Nanobody design against a RelE/ParE family toxin

This site on a type II toxin-antitoxin RelE/ParE family toxin from Pseudomonadota mixes hydrophobic side chains with charged ones, across helices and a neighbouring strand. A binder has to cover the greasy surface without leaving buried charges or backbone groups unpaired.

Target sequence: MTDANPYKLRIPDELASFIRKLHPRIKKHVRYAFETILEDPYSGKALKDELEGLRTFRIKRYRVIYRINKKCSELEIVALGPRKNIYEDTFRIISK

Starting nanobody (VHH): EVQLVESGGGLVQAGGSLRLSCVASGIEVQYYKLAWYRQPPGNERDWVATILVVWETYADSVKGRFTVSRDNAKNTLYLQMNSLEPEDTATYYCWDKANRIWGQGTLVTVSS

A model of the two together, with the target as the first chain:
Amino acid sequence: MTDANPYKLRIPDELASFIRKLHPRIKKHVRYAFETILEDPYSGKALKDELEGLRTFRIKRYRVIYRINKKCSELEIVALGPRKNIYEDTFRIISK
Amino acid sequence: EVQLVESGGGLVQAGGSLRLSCVASGIEVQYYKLAWYRQPPGNERDWVATILVVWETYADSVKGRFTVSRDNAKNTLYLQMNSLEPEDTATYYCWDKANRIWGQGTLVTVSS
């Protein structure tokens, strides 16, 4: 039998609002990324050092930063943005 | 325990409208990829619509006529069906992808 991946997807309201306003082509790519992560939570690359515990999923020049919480079967979307800024932006988000 | 309970089905004339509801328990509808499927008599279940975060997507056969939505406060998923055709006759199911749970279904019959 195929394993179930019963993860819920948690996303901050502010980030959901941001995604809704994206250009339709980018918004479609983000949808694909979220669907892929839900089907395979480990499809993103594990991050190290100050970002340990987080994973990154590539969408061309964008990145989705997320956390897998196995205990509550939850995928938390932490950040979304251009590759060049996203890791510094994520560090600021989680450092507070 | 996750449960999905559909309602709102019935007999409607072609060209008419109907709104289906799917009340969820055991999950919060805003956090899950949820879908409507339908099973015409004697046929397999066909995908109708999906809602995930800010995306609502539709099968080509219903695009422009059906609208999926949710009310997070009522923990309910909706399917608004307009311009119904006899070919829309089916049992409609809601589906939770993550938990692989179906509702019991609600029958929609569209008469010509």
């Amino acid at each position: 039998m195929t394993d179930a991946n019963p993860y819920k997807l948690r996303i901050p309201d502010e980030l959901a609002s941001f995604i809704r306003k994206l250009h339709p082509r980018i918004k479609k790519h983000v949808r694909y990324a979220f669907e892929t992560i839900l089907e395979d939570p480990y499809s993103g690359k594990a991050l190290k050092d100050e970002l340990e515990g987080l994973r990154t999923f590539r969408i061309k020049r964008y990145r989705v930063i997320y956390r897998i919480n196995k205990k509550c079967s939850e995928l938390e979307i932490v950040a979304l943005g251009p590759r060049k800024n996203i890791y510094e932006d994520t560090f600021r988000i989680i450092s507070k | 325990e996750v449960q999905l309970v559909e309602s709102g089905g019935g007999l409607v004339q072609a060209g008419g409208s109907l709104r289906l509801s799917c009340v969820a328990s055991g999950i919060e509808v805003q956090y899950y990829k949820l879908a409507w499927y339908r099973q015409p008599p004697g046929n397999e279940r066909d995908w109708v619509a999906t809602i995930l975060v800010v995306w609502e997507t539709y099968a080509d056969s219903v695009k422009g006529r059906f609208t999926v939505s949710r009310d997070n406060a009522k923990n309910t998923l909706y399917l608004q069906m307009n311009s119904l055709e006899p070919e829309d006759t089916a049992t409609y199911y809601c589906w939770d992808k993550a938990n692989r749970i179906w509702g019991q279904g609600t029958l929609v019959t569209v008469s010509s």

All structures and outcomes here come from computation, and none is measured experimentally. Numbering runs sequentially along each chain and follows no antibody scheme. Mutations are always in the binder, and each variant is built on the template, the best design so far.

Checked in silico, Y31->N with T57->V and A98->H looks like a major downgrade. In the template, Y31 lies against target K8, L9 and R10, hydrogen bonding to the last two, while A98 meets target P6 and T57 grazes target R31. The variant has no reliable docked structure, and the mutations' effects cannot be separated here.

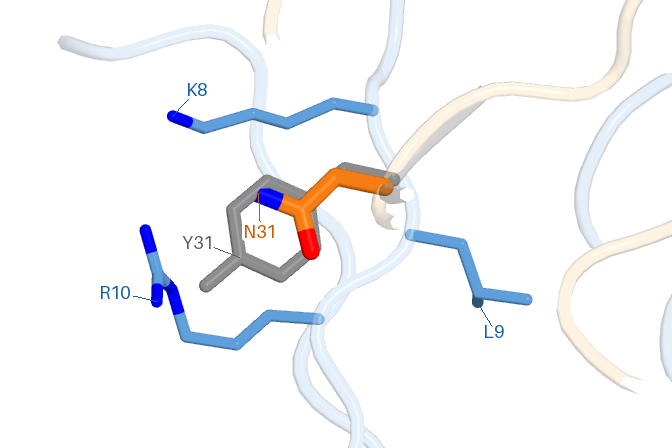
Y31->N overlaid on the template's pose near target K8, L9 and R10, with the old side chain gray, the new one orange and target residues blue. Only one of the repeated predictions is pictured each time, with dashes for its possible hydrogen bonds; the discussion ignores those that don't recur across predictions.

Y32->W appears to impair predicted binding severely. Y32, in CDR1, rests against target K8, and with tryptophan no convincing complex forms. The larger ring may not fit there.

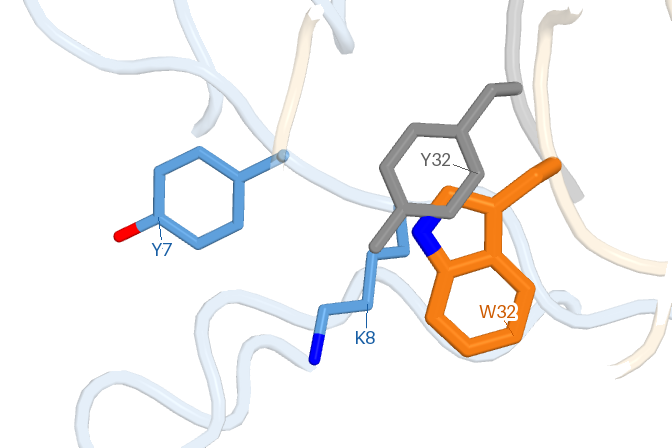
Y32->W beside target Y7 and K8.

The sequence containing V54->T is predicted to bind far more loosely. V54, in CDR2, covers target A16, I19 and R20. Threonine is similar in shape but trades a methyl for a hydroxyl, so the lack of a dependable pose suggests that this patch disfavors polarity.

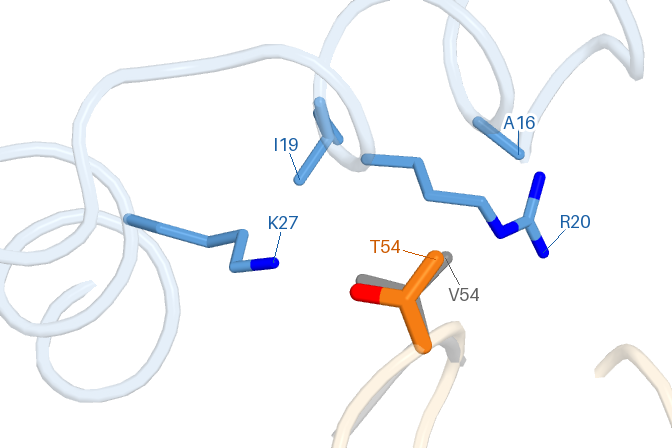
V54->T with target A16, I19, R20 and K27.

For Y31->H, K33->S and K97->R together, modelled binding deteriorates sharply relative to the template. The variant cannot be placed with confidence. Serine cannot keep K33's salt bridge to target E35, but Y31's strand contacts and K97's bridge to target E39 are also at stake, so the cause is unresolved.

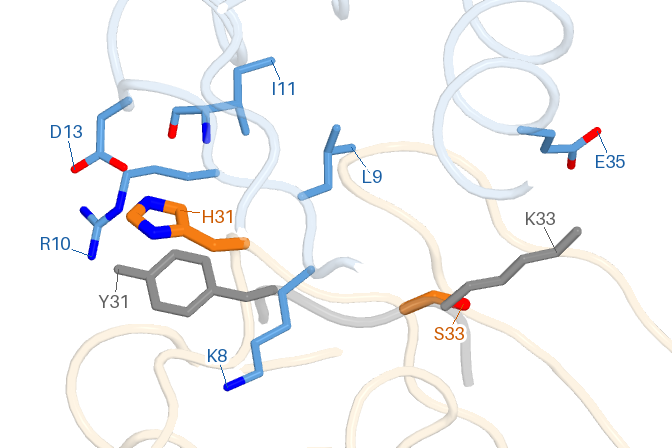
Y31->H and K33->S near target K8 to I11, D13 and E35.

K33->P is flagged as probably binding much more loosely than the template in the prediction. No credible pose emerges. Proline removes the charge that pairs with target E35 and may also distort the CDR1 backbone.

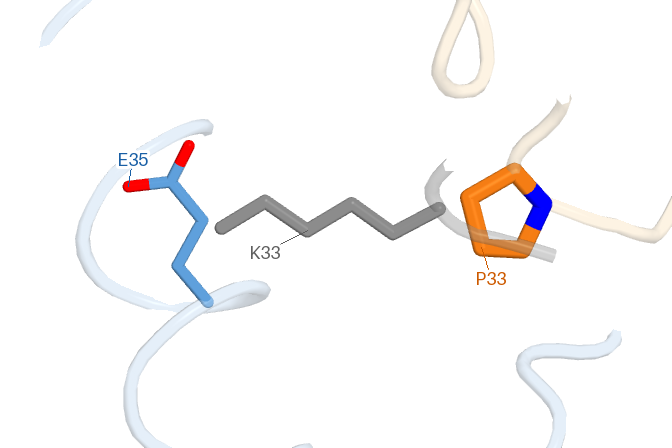
K33->P opposite target E35.

Modelled next is L52->M, which appears to impair binding greatly. L52, in CDR2, touches target L38, whereas the variant has no well-defined placement. Methionine is also hydrophobic, so its flexibility or unbranched shape may be the problem.

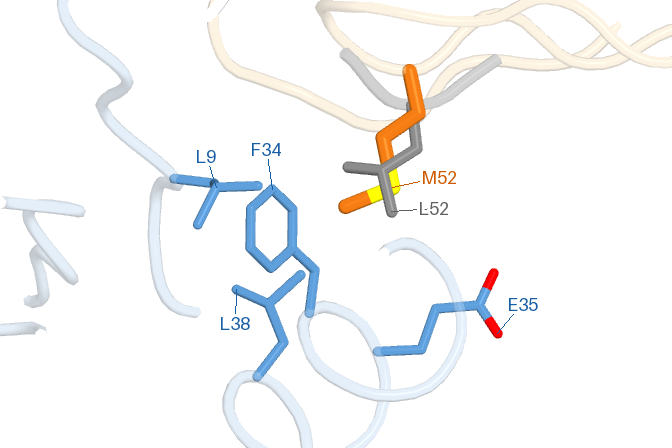
L52->M among target L9, F34, E35 and L38.

In silico, A98->H alone looks like a large downgrade. The small CDR3 alanine sits against target P6, and histidine leaves the docking uncertain, perhaps through crowding. This mutation could be enough to explain the first variant's result.

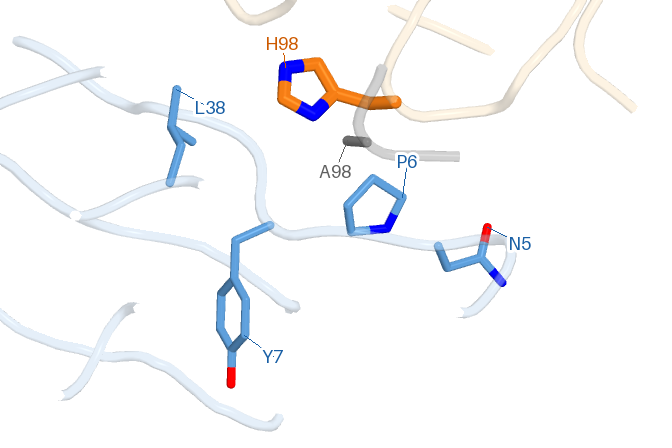
A98->H near target N5, P6, Y7 and L38.

L52->F appears to improve predicted binding. Where leucine reaches only target L38, phenylalanine also meets F34 and E35. The broad, rigid ring plausibly covers this helix face better, outweighing the loss of binder W55's hydrogen bond to the target K27 backbone. This variant becomes the template.

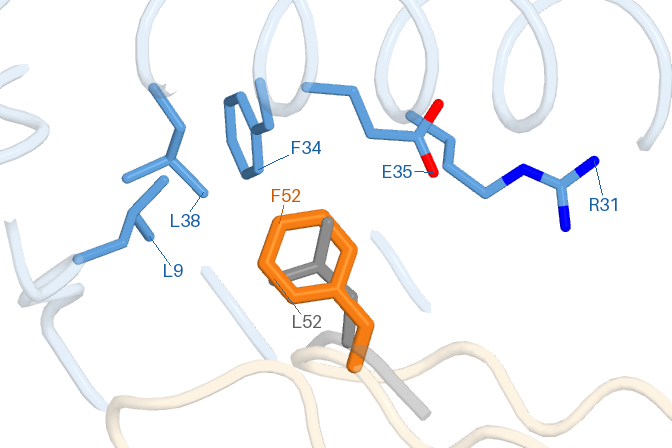
L52->F with target L9, R31, F34, E35 and L38.

The sequence carrying E28->Q, F52->M and W55->Y is expected to bind much more loosely. It gives up the charge paired with target K8, removes the ring at 52, and shrinks the side chain spanning target I19, K27, V30, R31 and F34. No trustworthy complex remains, and any of these changes could contribute.

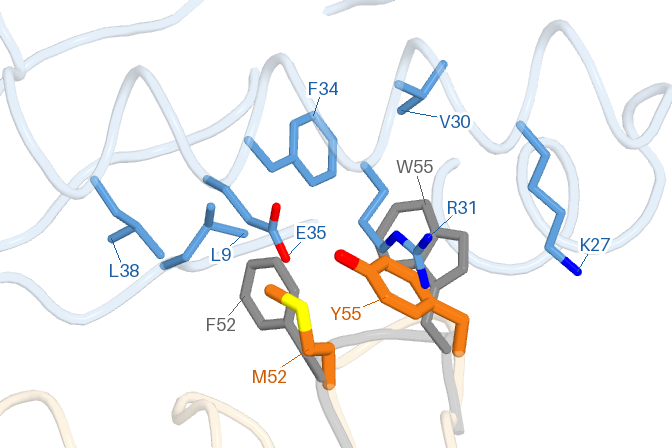
W55->Y and F52->M overlaid on the template's pose, with target residues including K27, R31, F34 and L38.

With Y32->H, V54->I and R100->S, computed binding improves on the template. H32 keeps the contact with target K8, I54 meets target I19 and R20 but no longer A16, and position 100 has no stable contact before or after. Binder E28 switches its salt bridge from target K8 to R10, binder Q30 hydrogen bonds to target D13, and binder K33 reaches target L38. No single mutation can be credited, and all three carry forward.

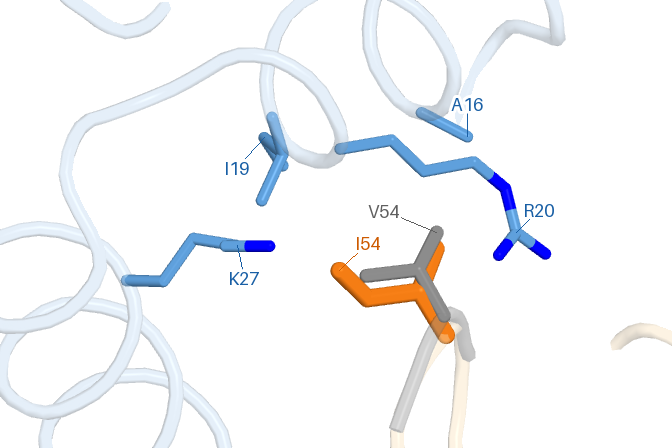
V54->I with target A16, I19, R20 and K27.

K97->R alone is flagged as probably tighter than the template in the model. Arginine keeps lysine's contact with target L38 and salt bridge to E39, and adds hydrogen bonds to the target backbone at N5 and Y7. Its guanidinium can serve several acceptors at once, which likely explains the gain, although binder Y31 slips off target K8. R97 joins the template, a benefit that its earlier combination concealed.

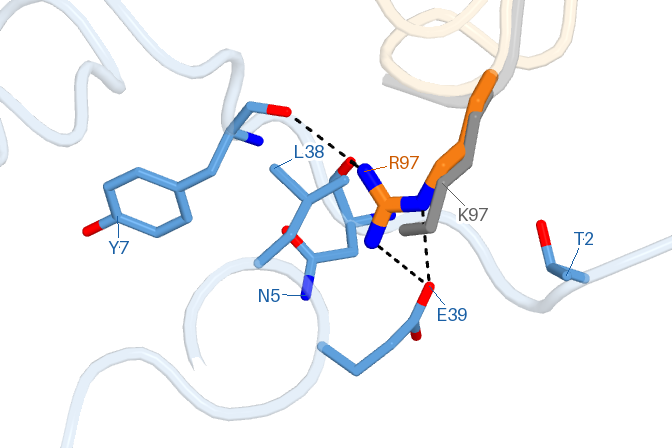
K97->R among target T2, N5, Y7, L38 and E39.

Modelled together, F52->Y, I54->S and R97->S appear to impair binding heavily. Hydroxyls enter both hydrophobic contacts, where F52 now covers target L9, F34, E35 and L38, and I54 covers target A16, I19, R20 and K27. Serine at 97 also forfeits the bridge to target E39. The pose is unreliable, and the cost cannot be apportioned.

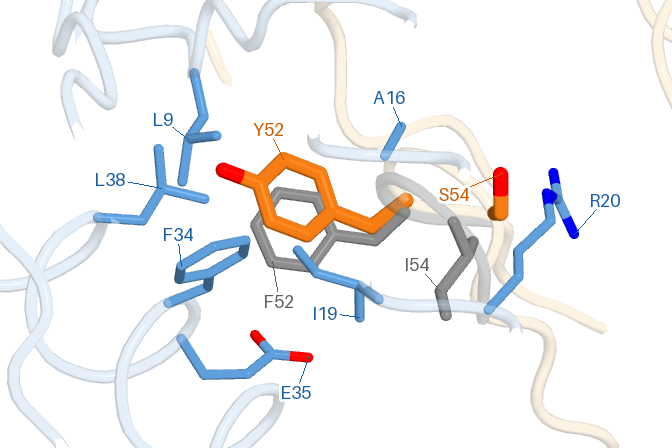
I54->S and F52->Y overlaid on the template's pose, with target residues including I19, R20, F34 and L38.

Checked computationally, I54->T looks like a downgrade. Threonine still touches target A16 and R20 but loses I19 and K27, and binder Q30 loses its hydrogen bond to target D13. As with V54->T, a polar side chain seems poorly suited to this patch.

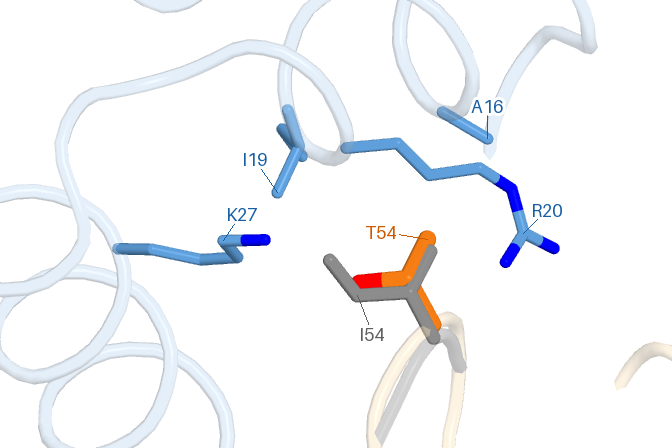
I54->T with target A16, I19, R20 and K27.

Y31->I, L34->M and S100->R together appear to improve predicted binding. I31 gives up tyrosine's hydrogen bond to target R10 but keeps the backbone pairing with L9 and nestles against K8, L9, R10 and E74. Binder A98 gains contact with target K8, while M34 makes no lasting contact and R100 only brushes target N5. A beta-branched residue suits strand pairing, making I31 a plausible contributor, though it is not tested alone. All three enter the template.

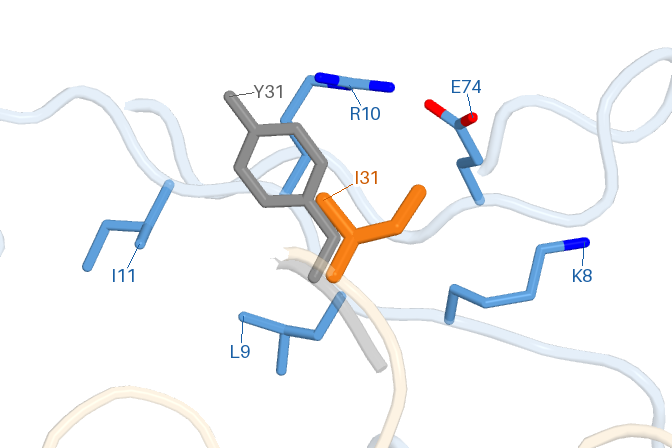
Y31->I beside target K8 to I11 and E74.

The sequence containing E28->R, I31->V and N99->G is predicted to bind far more loosely. R28 puts a positive charge near target R10 in place of a salt bridge. The shorter V31 loses target K8, E74 and the backbone bond to L9, while position 99 stays off the interface. Binder K33 also leaves target L38, and binder I54 and W55 leave target K27. Repulsion and poorer strand pairing may both contribute.

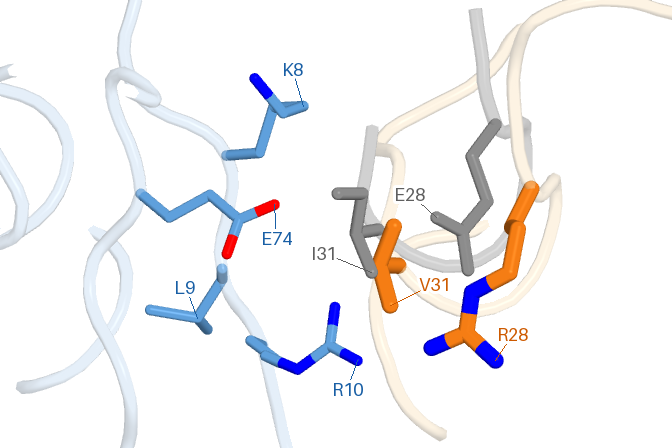
I31->V and E28->R near target K8, L9, R10 and E74.

For I31->W, R97->N and N99->H, modelled binding deteriorates steeply. W31 keeps the strand pairing and trades target E74 for I11, and H99 skims target P6. N97 manages only a hydrogen bond to target E39, losing the salt bridge and the contacts with Y7 and L38. Binder I54 and W55 lose target K27, and binder A98 loses target K8. Removing R97 is a reasonable suspect, but its effect is not isolated.

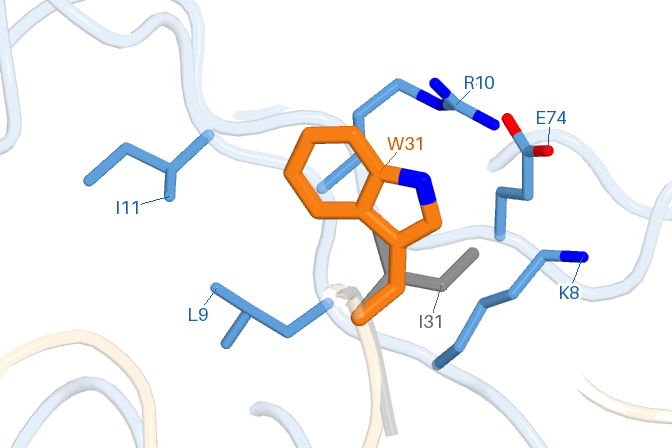
I31->W beside target K8 to I11 and E74.

H32->F is flagged by the prediction as probably much looser than the template. Both rings touch target K8, so the local contacts do not explain the drop. The losses lie elsewhere, as binder I31, K33 and I54 part from target E74, L38 and K27 respectively, which may reflect a shift in how the loops sit.

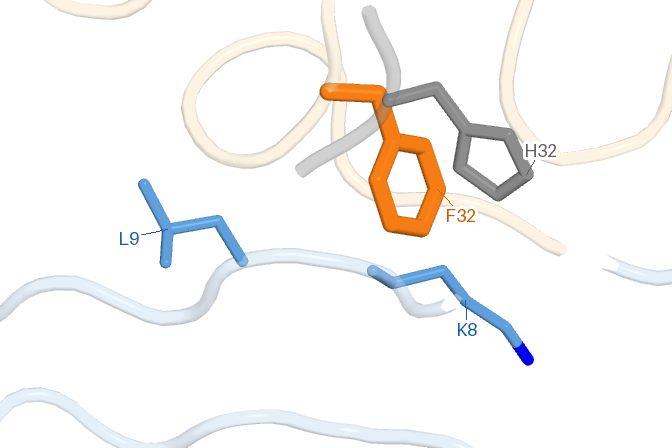
H32->F beside target K8 and L9.

The best design overall carries Y31->I, Y32->H, L34->M, L52->F, V54->I and K97->R, with position 100 back at its original arginine. It has a confidently modelled interface and is predicted to bind far better than the starting nanobody.

Final sequence: EVQLVESGGGLVQAGGSLRLSCVASGIEVQIHKMAWYRQPPGNERDWVATIFVIWETYADSVKGRFTVSRDNAKNTLYLQMNSLEPEDTATYYCWDRANRIWGQGTLVTVSS

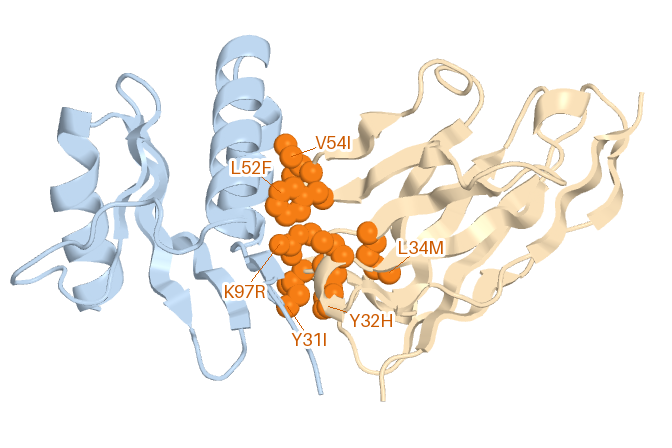
The whole final complex, with the target pale blue, the binder pale orange and side chains that differ from the start as orange spheres.

The predictions favor a hydrophobic CDR2 against the target helices: phenylalanine at 52 over target F34 and L38, a nonpolar branched residue at 54 near target I19, and V53 and W55 completing the cover. Along the target strand they favor backbone pairing between binder position 31 and target L9, with I31 and H32 in the best combination. Around these, they favor complementary charges, with binder E28, K33 and R97 facing target R10, E35 and E39 respectively, and R97 also bonding to the target backbone. Only F52 and R97 show their gains as single mutations.

The predictions argue against methionine at 52, threonine at 54, tryptophan or phenylalanine at 32, proline at 33, and histidine in place of the small A98. A positive charge at 28 and short polar residues at 97 also look best avoided, though that evidence comes only from combined mutations.